# Editing a minibinder against a Gordonia DUF222 protein

The target, from a DUF222 domain-containing protein of Gordonia: MPEAHDLTDAWLVDATRQLADPPGDVDRLISSISAGLNRIRRPARALATDGLRIKITDAILKQMIAIRTRRQLGRLVVFAAIDGAGDTITGIRVGLVARYADDLIALSDRVRDIVEDILLETIGPDSSAEARRNIAVRWQDVYTREWLSGL

The starting design, a 65-residue minibinder: MSEEELKRKLREVVYTLKDMRRKGKIKNKEEVRAAAAKMMYSPEFIAVLSEEEREFTIDQIVDFF

The two are predicted to dock like this:
Amino acid sequence: MPEAHDLTDAWLVDATRQLADPPGDVDRLISSISAGLNRIRRPARALATDGLRIKITDAILKQMIAIRTRRQLGRLVVFAAIDGAGDTITGIRVGLVARYADDLIALSDRVRDIVEDILLETIGPDSSAEARRNIAVRWQDVYTREWLSGL
Amino acid sequence: MSEEELKRKLREVVYTLKDMRRKGKIKNKEEVRAAAAKMMYSPEFIAVLSEEEREFTIDQIVDFF
Repeated sequence: MPEAHDLTDAWLVDATRQLADPPGDVDRLISSISAGLNRIRRPARALATDGLRIKITDAILKQMIAIRTRRQLGRLVVFAAIDGAGDTITGIRVGLVARYADDLIALSDRVRDIVEDILLETIGPDSSAEARRNIAVRWQDVYTREWLSGL
Repeated sequence: MSEEELKRKLREVVYTLKDMRRKGKIKNKEEVRAAAAKMMYSPEFIAVLSEEEREFTIDQIVDFF
């Protein structure tokens, strides 16, 4: 502040504290994020199922995969893609974070089992048949983001 | 998830990070980014936000700190 003269310590401390962590700044940040997300967001993709009135989206499948994998295996899912066109699914790709000394072959088989169970419970055996044959599992640590970008 | 529920969850992320900074557990933007990323890769966010949306959100949070 180029024109400032002596300020009281109490006034300066209050001003500094307010500028550093005012409650309204977090609300402004969250609103800005929400607005930015609205500009780049894509709608959830509805998926065909064997059931007559069951409504499942790719977002719901991704959530179920992440939740069950964490609950059953204690592993974090960092990427889940539901491949296909329109309302059909042709494959599932899952990326997870490995822990030191993990048996990745055995864990990958268990991840595939979890995904297969979800597909049978939600999509059904007929509509999920191709996707159940195409479940790909990839492992990474938290520091490797390049594979998430795809290229 | 509704827009209001997403805002509430994002608010929880930001306040958790502020608490971690206040306690000295994170000290620079690189550590803020690592902690934010870990929270944003939770099942709730993965189910409702794309990879691009999560990265955008992380960038905004890091810039705030």

The site centered on a target helix with a hydrophobic face formed by Val26, Leu29, Ile30, Ile33, Leu37 and Ile40. The binder's first and fourth helices lay along it, while its second and third met a neighboring patch around target Ala66, Ile67, Val77 and Val78. Every structure and outcome described here was computed, not measured.

## Step 1: K38R + E53A

Binder Lys38 had no steady target contact, while Glu53 touched target Leu37 and Ile40 and formed a salt bridge with Arg41. With both edits made, binding was predicted to be better, and this became the working design.

Arg38 reached target Leu76 and hydrogen-bonded to the backbone of Leu148, Ser149 and Leu151, despite the like charge of nearby Arg70. Ala53 touched only target Ile40. Arginine's multiple hydrogen-bond donors may have helped, but the edits were not separated here.

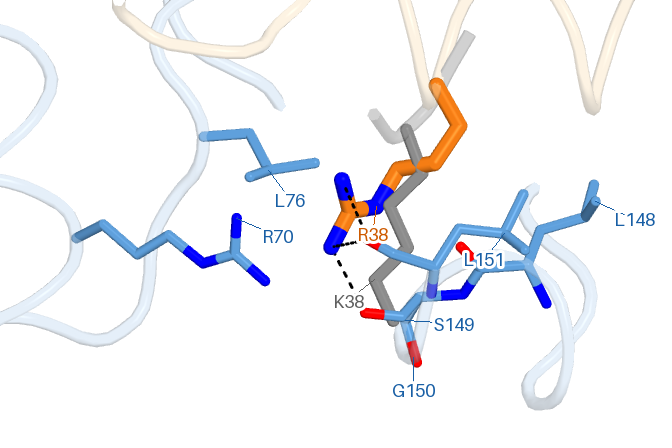
K38R near target Arg70, Leu76 and Leu148 to Leu151, with the old side chain gray, the new one orange and target residues blue. Dashes in these pictures mark polar contacts in a single prediction; some don't hold up in repeat predictions, and the text doesn't count them.

## Step 2: I46F

Binder Ile46 nestled against target Ala66, Val77 and Val78. Once it became phenylalanine, the binder was expected to grip far more loosely, and the edit was dropped.

Phe46 touched target Lys62 and Ala66 but neither valine. The rigid ring probably could not fit where the branched side chain had sat.

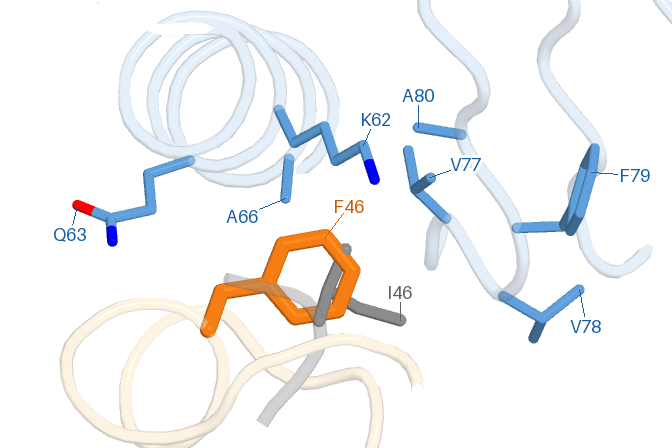
I46F with target Lys62, Ala66, Val77 and Val78.

## Step 3: A34S + R38K + P43E + A53E

Binder Ala34 touched target Leu148, Pro43 met Ala66 and Ile67, and Arg38 and Ala53 sat as in step 1. The variant lost predicted affinity and was set aside.

The pose shifted, with Ser34 meeting target Tyr143, Glu43 meeting Arg70 and Glu53 regaining its salt bridge. Lys38 lacked arginine's backbone hydrogen bonds, one of several possible causes.

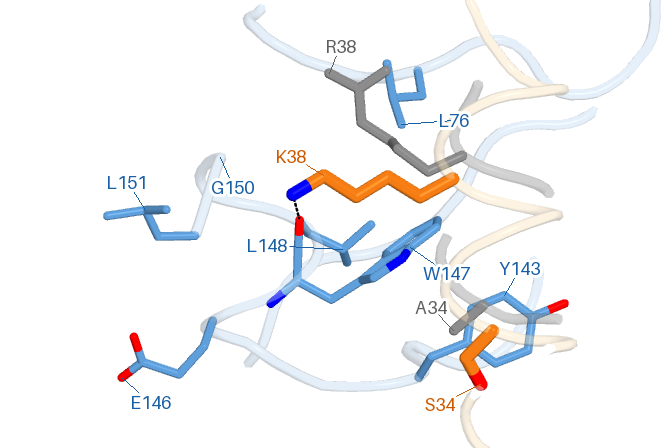
R38K and A34S with target Leu76, Tyr143, Glu146, Leu148 and Leu151.

## Step 4: A53E

Binder Ala53, beside target Ile40, was now reverted alone. With glutamate introduced, the design became a weaker binder in the prediction, so alanine stayed.

Glu53 recovered the salt bridge to target Arg41, but binder Leu49 lost Leu37 and Arg41, and Ile46 lost Val78. The longer side chain seemingly disturbed its neighbors' packing, suggesting that E53A had contributed in step 1.

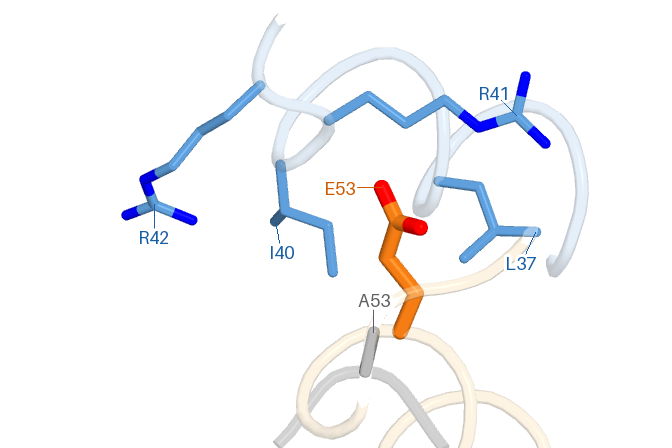
A53E with target Leu37, Ile40 and Arg41.

## Step 5: A53Y

The same alanine, facing target Ile40, became tyrosine. Relative to the working design, this seemed to strongly disfavor modelled complex formation, and it was discarded.

Tyr53 lay against target Gly36, Leu37 and Ile40 and hydrogen-bonded to the Gly36 backbone, but binder Phe56 lost Ile33 and Leu49 lost Arg41. As with glutamate, extra bulk apparently cost more than the added contacts repaid.

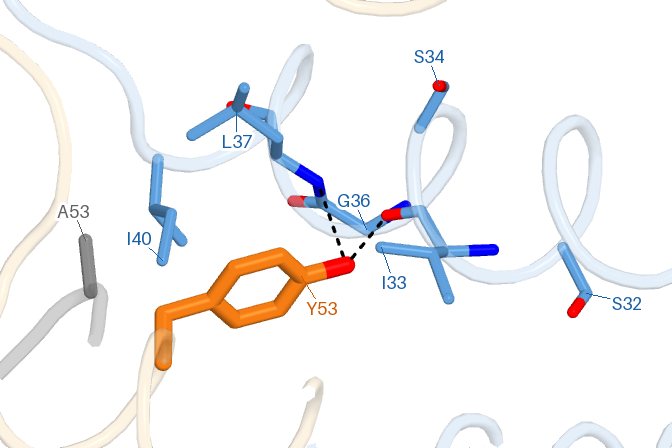
A53Y with target Gly36, Leu37 and Ile40.

## Step 6: E31M + R38F + A47S + R54F

Binder Glu31 paired with target Arg145, Ala47 touched Ala59 and Gln63, and Arg38 and Arg54 both hydrogen-bonded to target backbone, the latter at Val78. With these edits, predicted binding was poorer, and none was kept.

Met31 found target Trp147, Phe38 stayed against Leu76, Ser47 retained only Gln63, and Phe54 had no stable partner. Losing several polar interactions together may have been the cost.

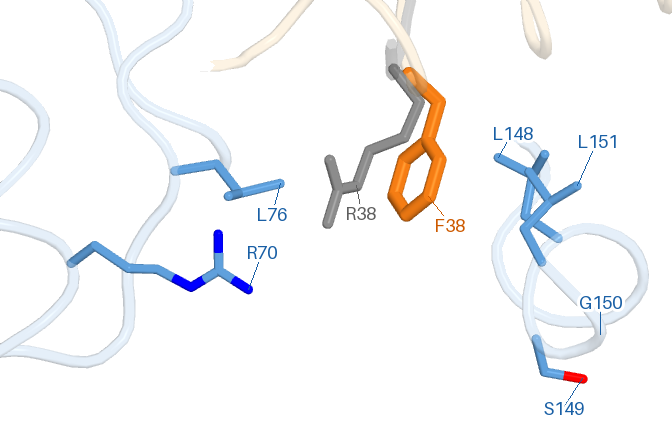
R38F with target Arg70, Leu76, Leu148 and Leu151.

## Step 7: Y41L

Binder Tyr41, in the second helix, rested on target Val78 and Val97. Once it became leucine, the binder was expected to grip more tightly, and the edit joined the working design.

Leu41 kept target Val78 and exchanged Val97 for Leu76. Its aliphatic side chain probably matched this hydrophobic patch better, enough to offset the loss of binder Arg54's backbone hydrogen bond.

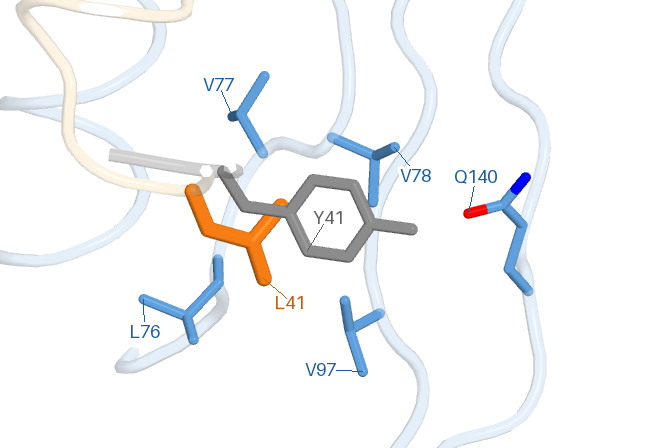
Y41L with target Leu76, Val78 and Val97.

## Step 8: K18Y + P43N

Binder Lys18 grazed target Val26, and Pro43 sat against Ala66 and Ile67. The variant suffered a large loss of predicted affinity and was rejected.

The complex could not be modelled reliably, so no contacts explain this. Proline's rigid, nonpolar ring may have mattered, but neither edit was tested alone.

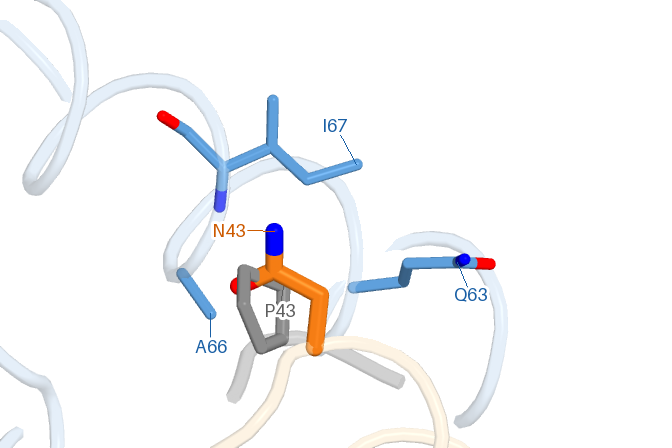
P43N with target Gln63, Ala66 and Ile67.

## Step 9: T57R

Binder Thr57, in the fourth helix, touched target Ile33. With arginine introduced, the design became a much weaker binder in the prediction, so threonine stayed.

Arg57 stretched across target Ile33, Gly36 and Leu37, hydrogen-bonding to the Gly36 backbone. Binder Phe56 lost those same three residues, suggesting that a charged chain had displaced a well-placed ring from a hydrophobic surface.

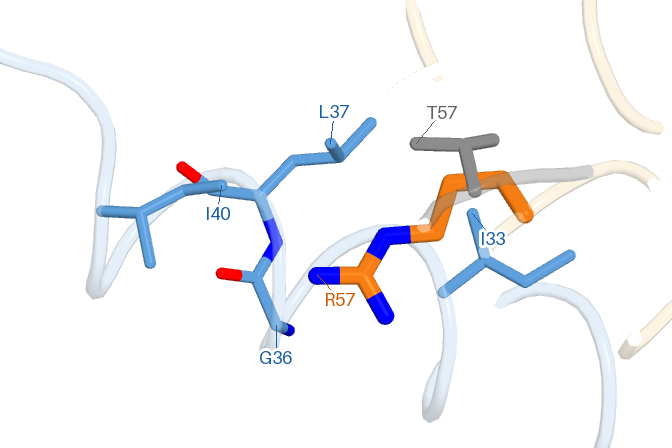
T57R with target Ile33, Gly36, Leu37 and Ile40.

## Step 10: K25E + K27R + L41Y + I58V

Binder Lys25 brushed target Trp147, Leu41 covered Leu76 and Val78, and Lys27 and Ile58 had no lasting target contacts. This set seemed to strongly disfavor modelled complex formation and was not adopted.

Tyr41 kept only target Val78, and the other three new residues made no steady contact. Undoing step 7 probably explained part of the drop.

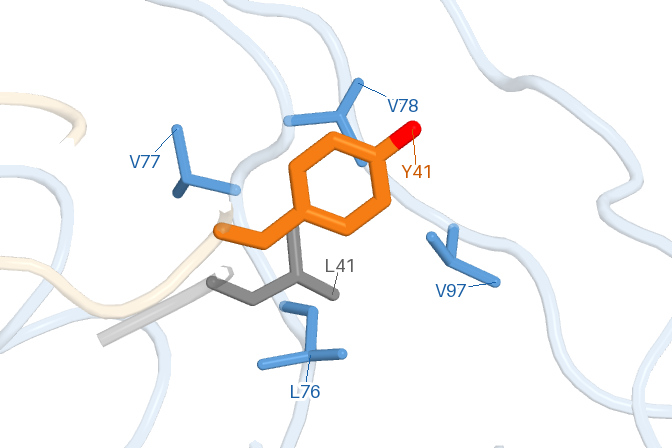
L41Y with target Leu76, Val78 and Val97.

## Step 11: A34R + R54N + I58V + F64Y

Binder Ala34 touched target Tyr143 and Leu148, Arg54 skimmed Val78, Ile58 had no steady partner, and Phe64 lay against Asp25, Val26 and Leu29. With these edits, predicted binding was better, and all four entered the working design.

Tyr64 stayed on target Leu29 and hydrogen-bonded to Asp25, while the other three held no steady contacts. Binder Glu31 lost its salt bridge to target Arg145. The new hydroxyl was a plausible contributor, though it was never isolated.

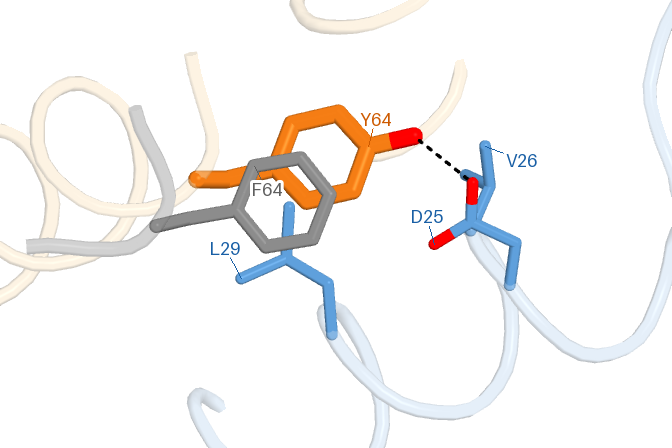
F64Y with target Asp25, Val26 and Leu29.

## Step 12: T57G

Binder Thr57 still rested on target Ile33. Once it became glycine, the binder was expected to grip more loosely, and the edit was dropped.

Gly57 hardly reached target Ile33, and glycine also tends to destabilize helices. Together with step 9, this suggested that the position needed a side chain, but a compact one.

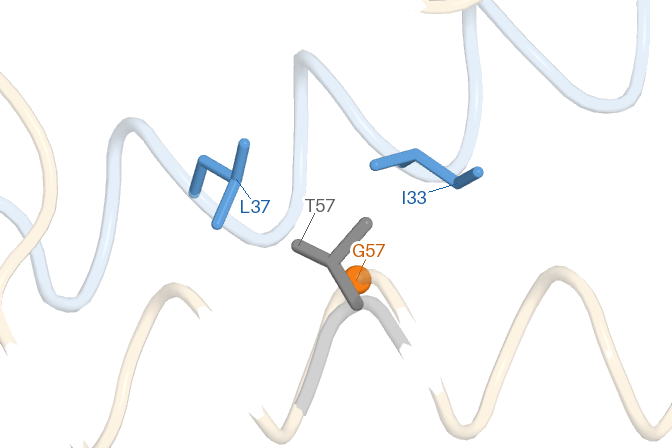
T57G with target Ile33 and Leu37.

## Step 13: I46W

Binder Ile46 remained against target Ala66, Val77 and Val78. The tryptophan variant lost a great deal of predicted affinity and was discarded.

No trustworthy binding arrangement emerged. As with phenylalanine, the ring was probably too bulky for this space.

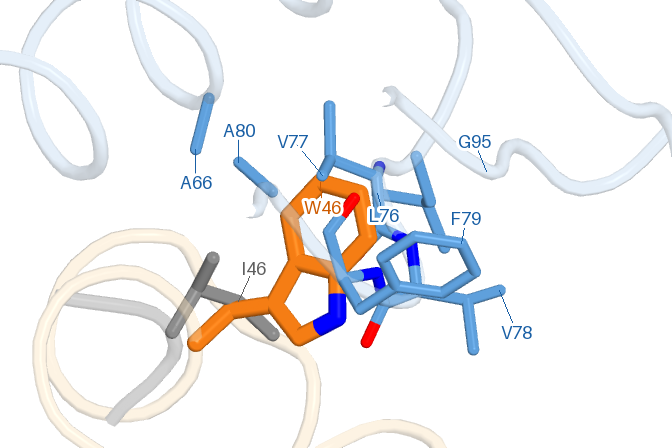
I46W, overlaid on the working design's pose, with target Ala66, Val77 and Val78.

## Step 14: V14W + Y15F + I46F + Q60M

Binder Val14 touched target Val26 and Leu29, Tyr15 met Asp21 and Val26, Gln60 met Ile33, and Ile46 sat as before. With these edits introduced, the design became a far weaker binder in the prediction, and none was retained.

The binder's placement was too uncertain to read contacts. I46F had been costly alone, so little could be learned about the other edits.

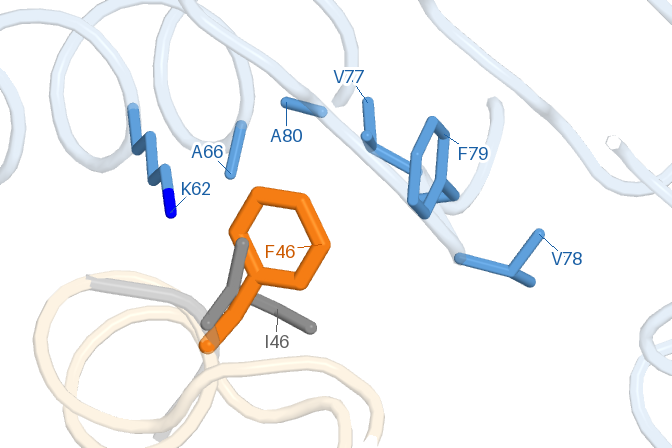
I46F with target Lys62, Ala66, Val77 and Val78.

## Step 15: K7Y + R38H + T57L + I61V

Binder Lys7 lay along target Ile30 and Ser34, Arg38 touched Leu76, Thr57 met Ile33, and Ile61 just reached Ile33. The combination seemed to strongly disfavor modelled complex formation and was set aside.

Tyr7 hydrogen-bonded to target Ser34, while binder Glu3 lost its bond there. His38 traded target Leu76 for Leu148, Leu57 added Leu37, and Val61 lost touch. No single change clearly explained the drop.

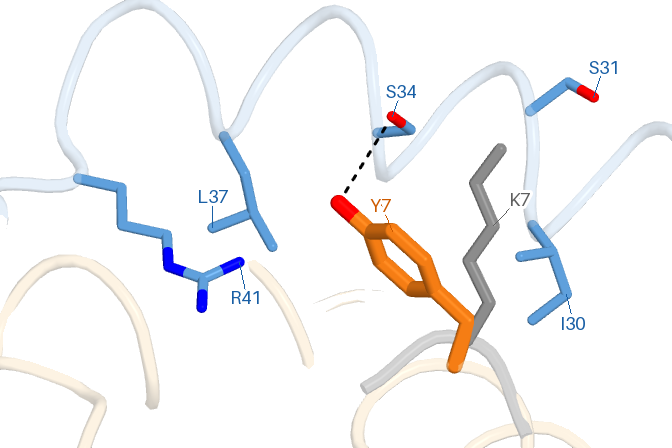
K7Y with target Ile30 and Ser34.

## Step 16: L41V

Binder Leu41 spanned target Leu76 and Val78. With valine in its place, predicted binding was poorer, so leucine stayed.

Val41 reached only target Val78. Tyrosine had also missed Leu76, suggesting that leucine's particular length and shape mattered beyond hydrophobicity.

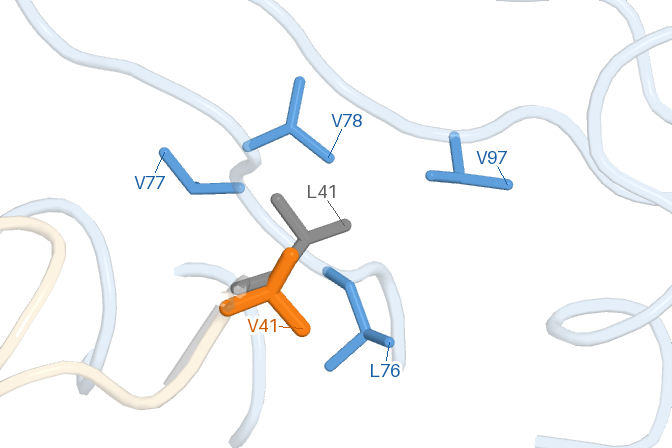
L41V with target Leu76 and Val78.

## Step 17: E51F + Y64T

Binder Glu51 touched target Phe79, and Tyr64 engaged Asp25 and Leu29. Once both were edited, the binder was expected to grip much more loosely, and the pair was rejected.

Phe51 added target Val78, while Thr64 kept only Leu29. Threonine's hydroxyl was probably too close to the backbone to reach Asp25, though either edit could have been responsible.

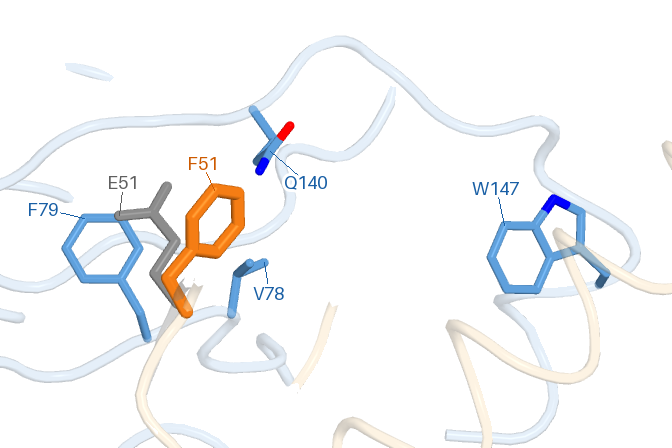
E51F with target Val78 and Phe79.

## Step 18: L10M + L41Q + Q60Y + Y64K

Binder Leu10 touched target Ile30, Leu41 met Leu76 and Val78, Gln60 met Ile33, and Tyr64 engaged Asp25 and Leu29. The variant lost much of its predicted affinity and was not kept.

The pose shifted, moving Met10 to target Ile33 and Leu37 and spreading Tyr60 over Leu29, Ser32 and Ile33. Gln41 lost target Leu76 and Lys64 lost Asp25, both plausible costs.

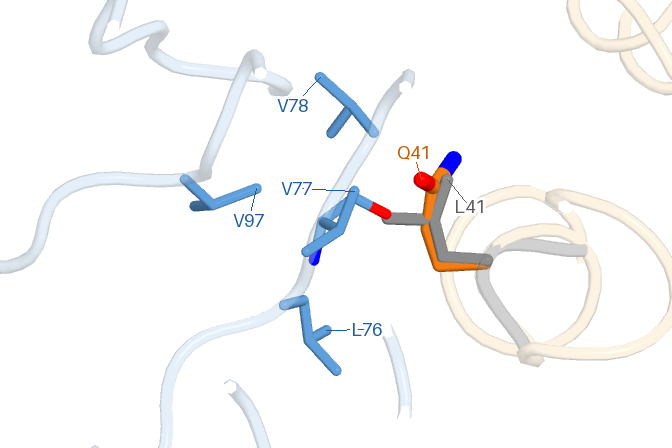
L41Q with target Leu76 and Val78.

## What this target wants

The best design came from step 11 and carried A34R + K38R + Y41L + E53A + R54N + I58V + F64Y: MSEEELKRKLREVVYTLKDMRRKGKIKNKEEVRRAAARMMLSPEFIAVLSEEANEFTVDQIVDYF

Its interface was modelled with confidence, and it was predicted to bind far better than the start.

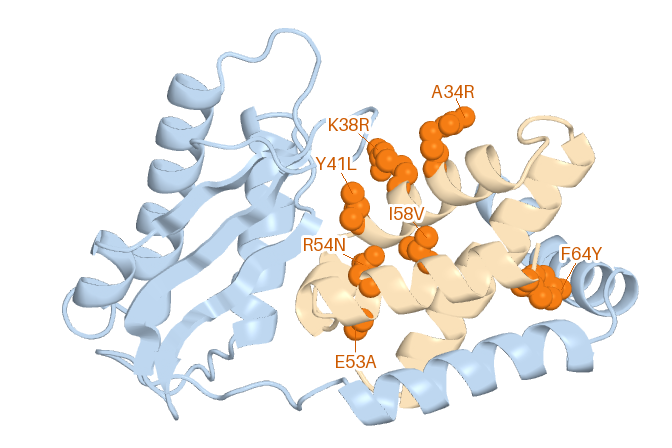
The whole final complex, with the target pale blue, the binder pale orange and side chains that differ from the start as orange spheres.

The predictions favored closely fitted aliphatic side chains on the target patch around Val78: leucine at binder position 41, reaching Leu76, and isoleucine at 46, against Ala66 and both valines. Binder Pro43 and Arg38 flanked these, though neither was edited alone.

Along the target's hydrophobic helix, the favored arrangement was binder Phe56 across Ile33 to Ile40, with small Ala53 and compact Thr57 beside it. Binder Leu10, Val14 and Tyr15 covered the stretch from Val26 to Ile30. Polar contacts lined the edge, joining binder Glu3 to target Ser34, Arg11 to Asp27 and Tyr64 to Asp25, although their separate contributions were untested.

The predictions disfavored aromatic rings at binder position 46, tyrosine or valine at 41, glutamate or tyrosine at 53, and arginine or glycine at 57. On this surface, they favored preserving the neighbors' packing over adding a salt bridge or hydrogen bond that disturbed it.